User: The target is a DUF86 domain-containing protein, possibly just one domain of it, and the binder is an antibody Fv.

Target sequence: MDENRVLRIIDKIDKYLDELNSIIPKTYDEYEISISYKRACERLLQISLESVLDICNLLISSLKLGLPSDEEDGFKKLAAKKIISEKMRLKLIEMKKMRNVLVHRYGEIKDAEVYDSLTENLEDFETFKEEILKFLKRK

Starting binder: VH: QITLKESGPTLVKPTQTLTLTCTFSGFSLARGGVGVSWIRQPPGKALEWLASIWSINLNLYNPSLKSRLTVTKDTSKNQVVLTMTNMDPVDTATYYCAREKKPSFDYWGQGTLVTVSS VL: DIQMTQSPSSLSTSVGDRVTITCRASQDIADYLAWYQQKPGKAPKLLIYDADTLESGVASRFSGSGSGTDFTFTISSLQPEDVATYFCQQGFSESDTFGQGTKLEIK

Co-folded model of the target and the binder:
């Protein structure tokens, strides 16, 4: 079990979320006019989402849950082992979709969708962290 | 201060459609990490979860009632609406809306008794 | 559906007594278990979540324990204001389910 590696990734997520909370503009109008803040928020959101997925992949590998056929199958394996709830499994699917939107930014990224995700997903990171920490404490 | 309040008819005839509105304040469904759920309690009986709706456009329904339930939200008005079709006297209950944050319900409305009778 | 079975269905005891209520899940729910207090004519009030974590503002005489399928709720010293019905709830699955309740009364 790579508990220390999981905890280090959680510390990264906490740092990224602190940075995001310090820079997210209070309104969409403020967000839209600042290219610097848009790029910073997009990047911080992307690496936070990737860190969540990294924890998932690390747990699947270190607990030998079997090679998943895709990312969503990986989330199913985590829920089947009670590492996360089935509700969190569904939330992770939505997080994966947002990560994929951010990765494909050579297509048209709608600034409003990114700003909505910044406000909609920040507390979901905390819930995910709490479920992982509860699992680690049970072990 | 977080509050939720249920509104809608208190008397419904069999076969009619029930529409209930949950109006809440002190939090938003535009923010992540929370959902709003509908839970009912027949007089003197156990609580039964009906439906949940989340900021991330995730709608969940009790499988035994799914064909009769629809839940929608209007985040600008801080409202969630439950629609339940083909009401029957066995559906007589107090209907609650509640906030779900951790897989638990930390704030509840006062509830509204809906009686289904002719 | 994950069925939640509470025991006992009712309990009558004295002020100052230790009260124990159990809840059993039909399948493993890890620690995704909450306890609620409901007084007549009122909405339920969350007391404990994650099986053993006290909700903010809840008196320390309330506690919870357990993991997997077997859970216990305890009032260390019963007070008159604790007369209520108590419910467990699992939050692991997509469908939340509640226990049938335990009615607590004072002798």
């Amino acid at each position: 079990m790579d508990e220390n590696r999981v905890l280090r990734i959680i510390d990264k997520i906490d740092k990224y979320l602190d940075e995001l909370n310090s820079i997210i503009p209070k309104t969409y109008d403020e967000y839209e006019i600042s290219i610097s803040y848009k790029r910073a928020c997009e990047r911080l959101l992307q690496i936070s989402l990737e860190s969540v997925l990294d924890i998932c992949n690390l747990l699947i590998s270190s607990l030998k849950l079997g090679l998943p056929s895709d990312e969503e199958d990986g989330f199913k394996k985590l829920a089947a082992k009670k590492i996360i709830s089935e509700k969190m499994r569904l939330k992770l699917i939505e997080m994966k979709k947002m990560r994929n939107v951010l990765v494909h930014r050579y297509g048209e990224i709608k600034d409003a969708e990114v700003y909505d995700s910044l406000t909609e997903n920040l507390e979901d990171f905390e819930t995910f962290k709490e479920e992982i920490l509860k699992f680690l404490k049970r072990k | 201060q977080i509050t939720l309040k249920e509104s809608g008819p208190t008397l419904v005839k069999p076969t009619q459609t029930l529409t209930l509105t949950c109006t809440f304040s002190g939090f938003s469904l535009a923010r992540g990490g929370v959902g709003v759920s509908w839970i009912r309690q027949p007089p003197g009986k156990a609580l039964e979860w009906l439906a949940s709706i989340w900021s991330i456009n995730l709608n969940l329904y009790n499988p035994s009632l799914k064909s009769r339930l629809t839940v929608t939200k209007d985040t600008s008005k801080n409202q969630v609406v439950l629609t339940m079709t083909n009401m029957d006297p066995v559906d007589t209950a107090t209907y609650y809306c509640a906030r779900e944050k951790k897989p638990s319900f930390d704030y509840w409305g006062q509830g509204t008794l809906v009686t289904v009778s002719s | 559906d994950i069925q939640m079975t509470q025991s006992p269905s009712s309990l009558s005891t004295s002020v100052g007594d230790r009260v124990t209520i159990t809840c059993r899940a039909s399948q493993d729910i890890a620690d995704y278990l909450a306890w609620y207090q409901q007084k007549p004519g009122k909405a339920p009030k969350l007391l404990i979540y994650d099986a053993d974590t006290l909700e903010s503002g809840v008196a320390s005489r309330f506690s919870g324990s357990g993991s997997g399928t077997d859970f216990t709720f305890t009032i260390s010293s019963l007070q008159p204001e604790d007369v209520a019905t108590y419910f467990c709830q699992q939050g692991f699955s997509e469908s939340d389910t509640f226990g049938q309740g335990t009615k607590l009364e004072i002798k």

What is the site like?

Model: It is mostly helical and rich in charged side chains, with a loop from K82 to S85. All structures and binding effects here are computed predictions, not experimental measurements. HC and LC mark the binder's heavy and light chains, and numbering is sequential along each chain. Each variant is compared with the parent sequence, meaning the best design so far.

User: How does binding shift, if at all, with HC G33S?

Model: It is predicted to shift downward. In CDR-H1, the glycine backbone hydrogen-bonds to target D124. Serine instead rests against target E123 and hydrogen-bonds there, which apparently does not make up for the lost backbone contact.

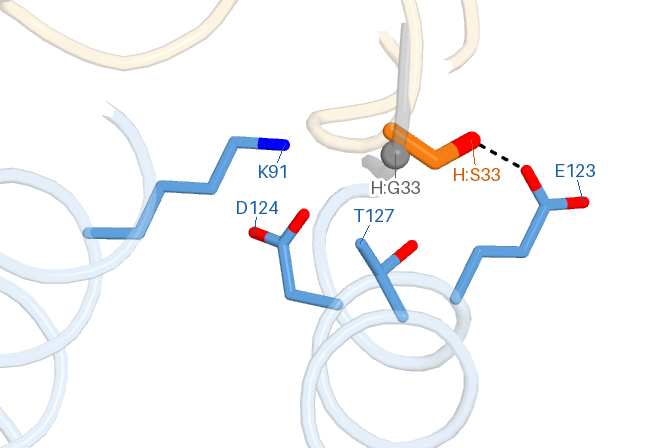
HC G33S is shown with the old residue gray, the new one orange, and target K91, E123, D124 and T127 blue. Here and below, any dashes link polar atoms that lie close in one sampled model; a bond that most other predictions lack is treated as absent in the text.

User: Is HC W54E an upgrade over the parent sequence?

Model: Yes, it is a predicted upgrade, and it is carried forward. The CDR-H2 tryptophan lies against target K91, whereas glutamate forms salt bridges with target K87 and K91. Charge pairing seems to outweigh both the nearby negative charge of target D124 and the loss of that residue's hydrogen bond with HC G33.

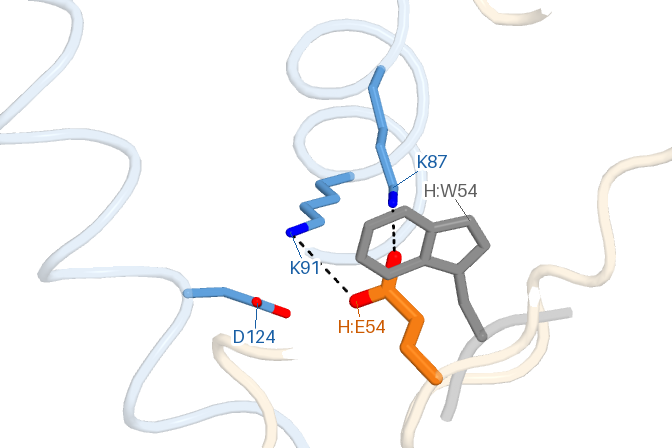
HC W54E is shown with target K87, K91 and D124.

User: In the model, does HC L60D tighten or loosen the complex?

Model: It loosens the modelled complex greatly. This CDR-H2 leucine only grazes target K87 and L90, and aspartate grazes L90 alone. A like-charge approach between LC E94 and target E86 also disappears, so the contacts do not explain such a large drop.

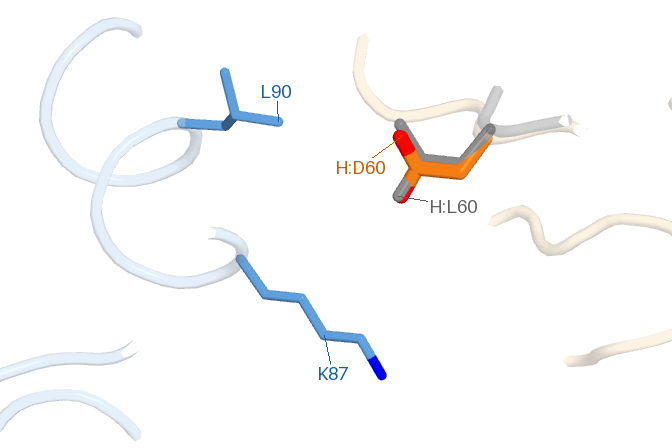
HC L60D is shown with target K87 and L90.

User: Is binding preserved, improved or reduced following LC Y32W/F92W?

Model: Predicted binding is improved, and both replacements join the parent sequence. In CDR-L1, tryptophan gives up the tyrosine's hydrogen bonds to target E131 and the S85 backbone, but still lies against S85, E131 and K134 and adds I84.

In CDR-L3, tryptophan keeps the phenylalanine's contacts with target K82, S85 and E86, including a backbone hydrogen bond with E86. It also reaches target A79 and hydrogen-bonds to the A79 and I84 backbones; its ring NH is a donor that phenylalanine lacks.

Elsewhere, HC G33 regains its bond to target D124, while LC D28 and E94 trade packing for backbone hydrogen bonds to target K82 and E86, respectively. Larger rings may cover this loop better, but neither replacement can be credited alone.

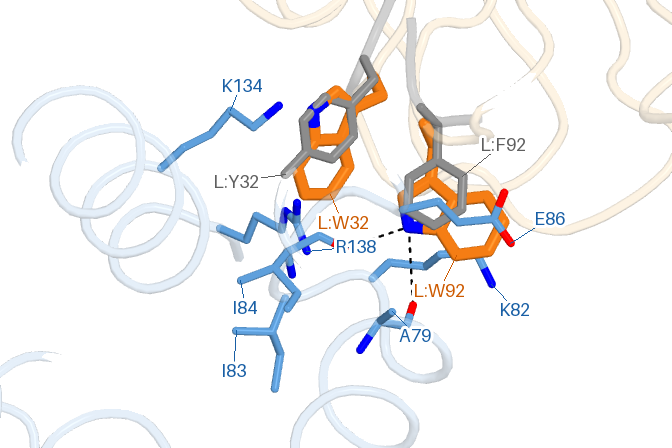
LC Y32W/F92W is shown with target A79, K82, I84, E86 and K134.

User: Were the binder to carry LC I29Y, how would it fare?

Model: It is expected to fare worse than the parent sequence. Both residues only brush target K82 from CDR-L1, so the contacts offer no explanation. The bulkier ring might fit poorly within the binder's own loop.

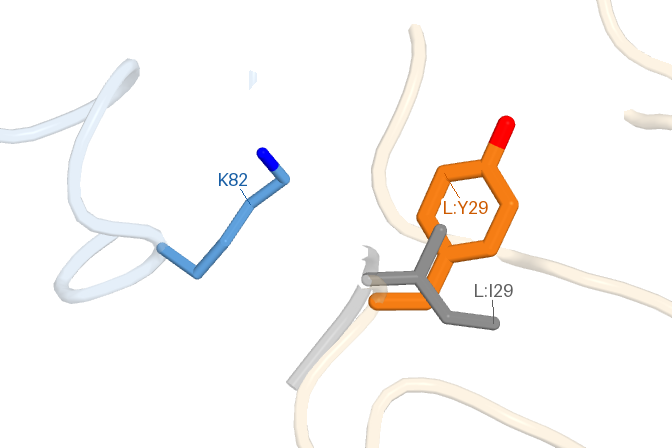
LC I29Y is shown with target K82.

User: Does binding shift with HC E54W?

Model: It shifts downward in the prediction. Restoring tryptophan exchanges the salt bridge to target K91 for packing against K87 and K91. Although LC D28 and E94 recover their packing, the result again suggests that an acid suits these lysines better than an aromatic ring.

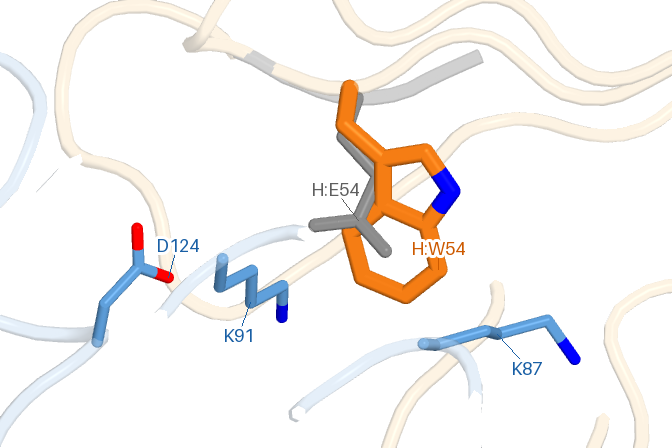
HC E54W is shown with target K87, K91 and D124.

User: Is the LC W92K variant an upgrade?

Model: No, it is a large predicted downgrade. Tryptophan contacts target A79, K82, S85 and E86 and hydrogen-bonds to the backbone there. With lysine, the model cannot place the binder reliably, so the new contacts are unknown. Losing the ring and putting a positive charge near target K82 are both plausible causes.

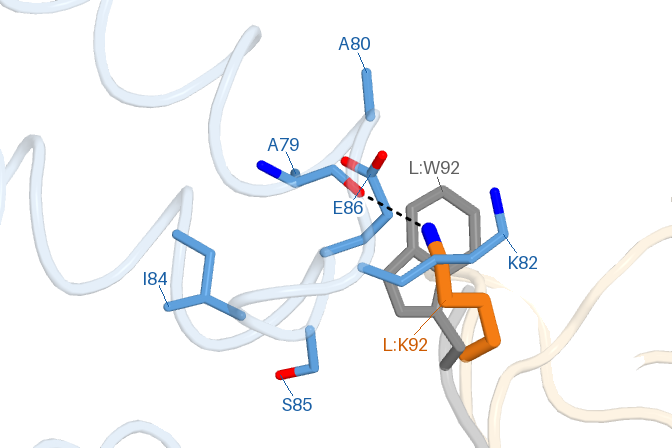
LC W92K is shown with target A79, K82, I84, S85 and E86.

User: Does HC R31W tighten or loosen the modelled complex?

Model: It loosens the modelled complex. The CDR-H1 arginine lies along target E123 and forms a salt bridge with it, while tryptophan settles against target T119. LC W92 also loses its hydrogen bond to target A79. Added packing by LC A30 and E94 does not appear to offset these losses.

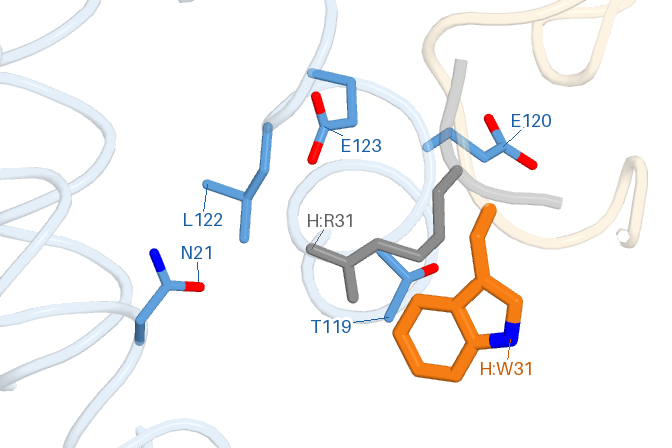
HC R31W is shown with target T119, E120 and E123.

User: After LC I29P, is binding preserved, improved or reduced?

Model: Predicted binding is sharply reduced. Isoleucine's faint contact with target K82 disappears, as do the salt bridge from LC D31 to target K134 and the bond from LC W92 to target A79, though HC K102 gains a salt bridge with target E130. Proline restricts the backbone and lacks an amide hydrogen, so it may distort CDR-L1 and displace its neighbours.

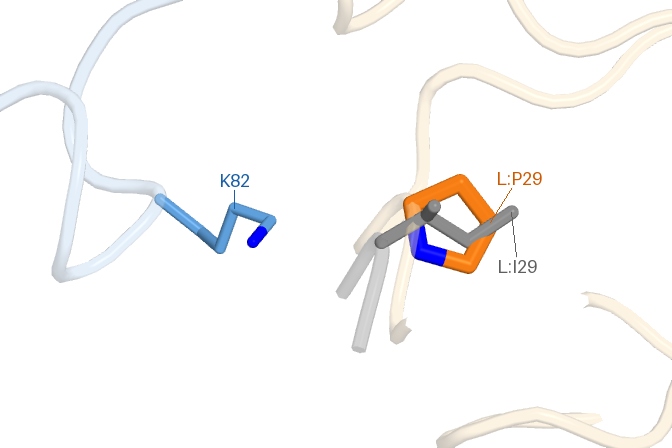
LC I29P is shown with target K82.

User: How would a binder carrying HC R31I/L60I fare?

Model: Worse than the parent sequence, by prediction. HC I31 only skims target T119, E120, N121 and E123, without arginine's salt bridge to E123. HC I60 keeps the leucine's current packing against target K87 and adds L90. The salt bridges from LC E94 to target R89 and from LC D96 to target K87 also vanish. Lost charge pairing may be responsible, but the two replacements cannot be separated here.

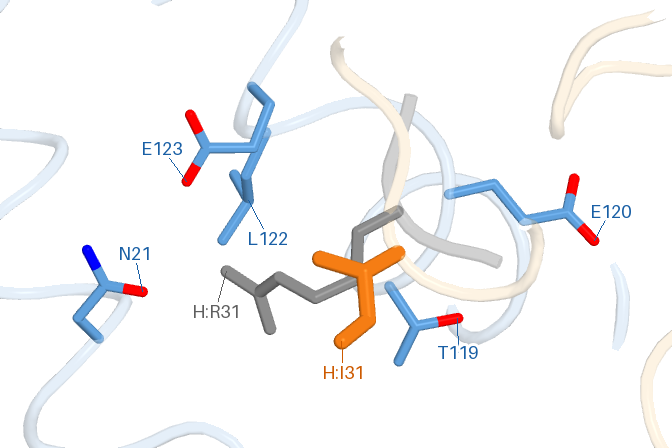
HC R31I is shown with target T119, E120 and E123.

User: Which way, if any, does LC W92L shift binding?

Model: Computed binding shifts far downward. Leucine keeps the contact with target K82 and the backbone bond with E86, but loses tryptophan's other packing and its bonds to A79 and I84. The HC R31 salt bridge and the backbone bonds of LC D28 and E94 go too. A smaller hydrophobic side chain seems unable to stand in for the broad, hydrogen-bonding ring.

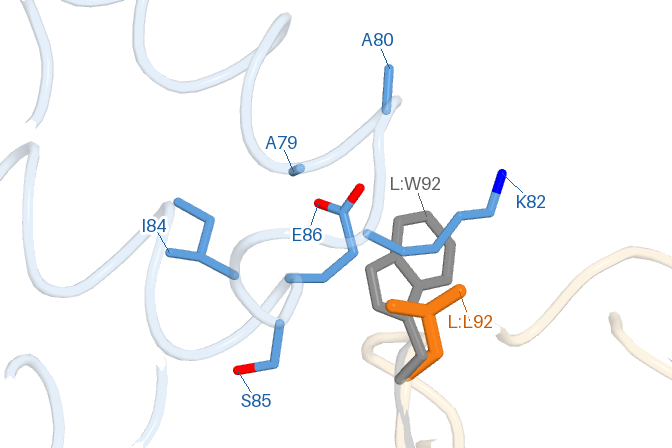
LC W92L is shown with target A79, K82, I84, S85 and E86.

User: Is HC P103N an upgrade for binding?

Model: Yes, it is a computed upgrade, and it enters the parent sequence. The CDR-H3 proline has no lasting contact with the target, while asparagine lightly touches target S85, K87 and E131. LC D28 gains packing against target K82, and LC W92 loses its bond to target A79. These small changes do not clearly explain the gain; a more flexible, polar loop may suit this surface.

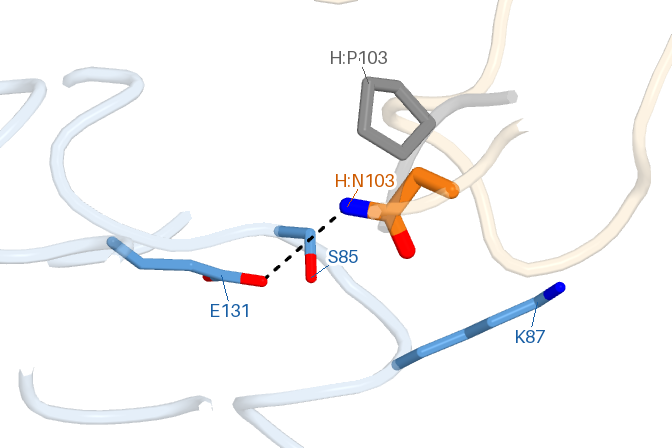
HC P103N is shown with target S85, K87 and E131.

User: Does the LC D96E replacement tighten or loosen the complex?

Model: Neither; modelled binding is about the same, and aspartate stays. Its salt bridge from CDR-L3 to target K87 becomes a glancing contact with the longer glutamate. That bridge may be dispensable, perhaps because HC E100 also pairs with the same lysine.

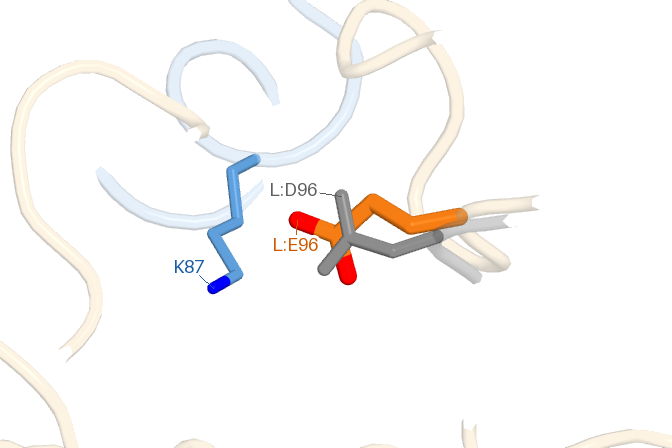
LC D96E is shown with target K87.

User: Is binding preserved, improved or reduced with HC S55N?

Model: Predicted binding is roughly preserved, so the parent sequence keeps serine. Both residues hydrogen-bond from CDR-H2 to the backbone of target E120. Asparagine loses the packing there but adds bonds to target N121 and D124, while HC L58 gains contact with target K91. The new bonds may merely repay the cost of shedding water.

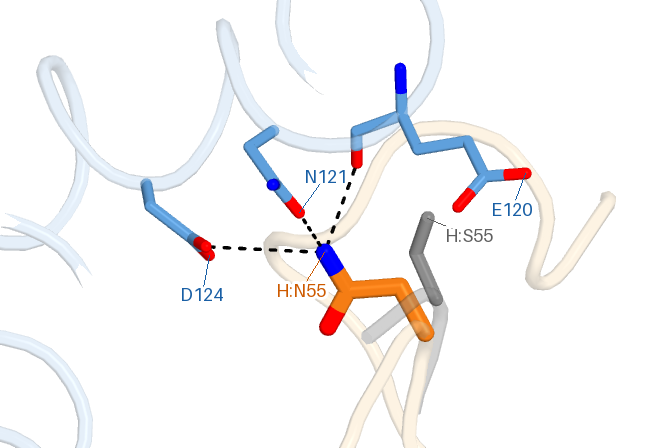
HC S55N is shown with target E120, N121 and D124.

User: Which design is best overall?

Model: The one carrying HC W54E/P103N and LC Y32W/F92W. It is predicted to bind far better than the start, with a confidently modelled interface.

Final sequence: VH: QITLKESGPTLVKPTQTLTLTCTFSGFSLARGGVGVSWIRQPPGKALEWLASIESINLNLYNPSLKSRLTVTKDTSKNQVVLTMTNMDPVDTATYYCAREKKNSFDYWGQGTLVTVSS VL: DIQMTQSPSSLSTSVGDRVTITCRASQDIADWLAWYQQKPGKAPKLLIYDADTLESGVASRFSGSGSGTDFTFTISSLQPEDVATYFCQQGWSESDTFGQGTKLEIK

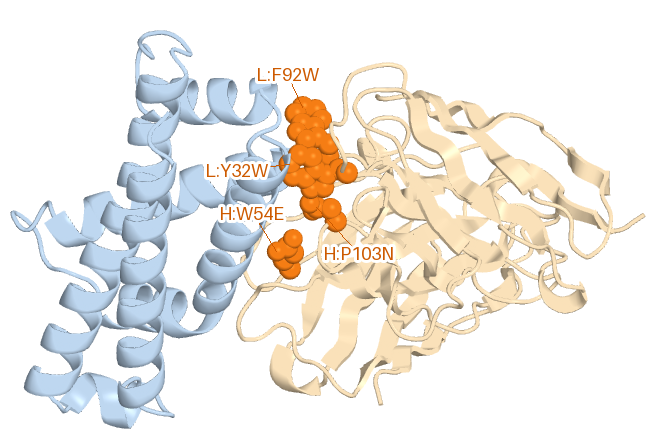
The whole final complex is shown with the target pale blue, the binder pale orange, and the side chains changed from the start as orange spheres.

User: What does this target want from a binder?

Model: The predictions favor broad aromatic rings over the target's K82 to S85 loop: tryptophan at LC 92, accompanied by tryptophan at LC 32, whose separate contribution is untested. Around them, they favor complementary charges, especially glutamate at HC 54 for target K91 and arginine at HC 31 for target E123. The best model also pairs LC D31 with target K134 and R138, LC D50 with target K134, and HC E100 with target K87.

They also favor glycine at HC 33, leucine at HC 60, isoleucine at LC 29 and asparagine over proline at HC 103, so even positions with little direct contact deserve care. The replacements most strongly disfavored are lysine or leucine at LC 92, proline at LC 29 and aspartate at HC 60.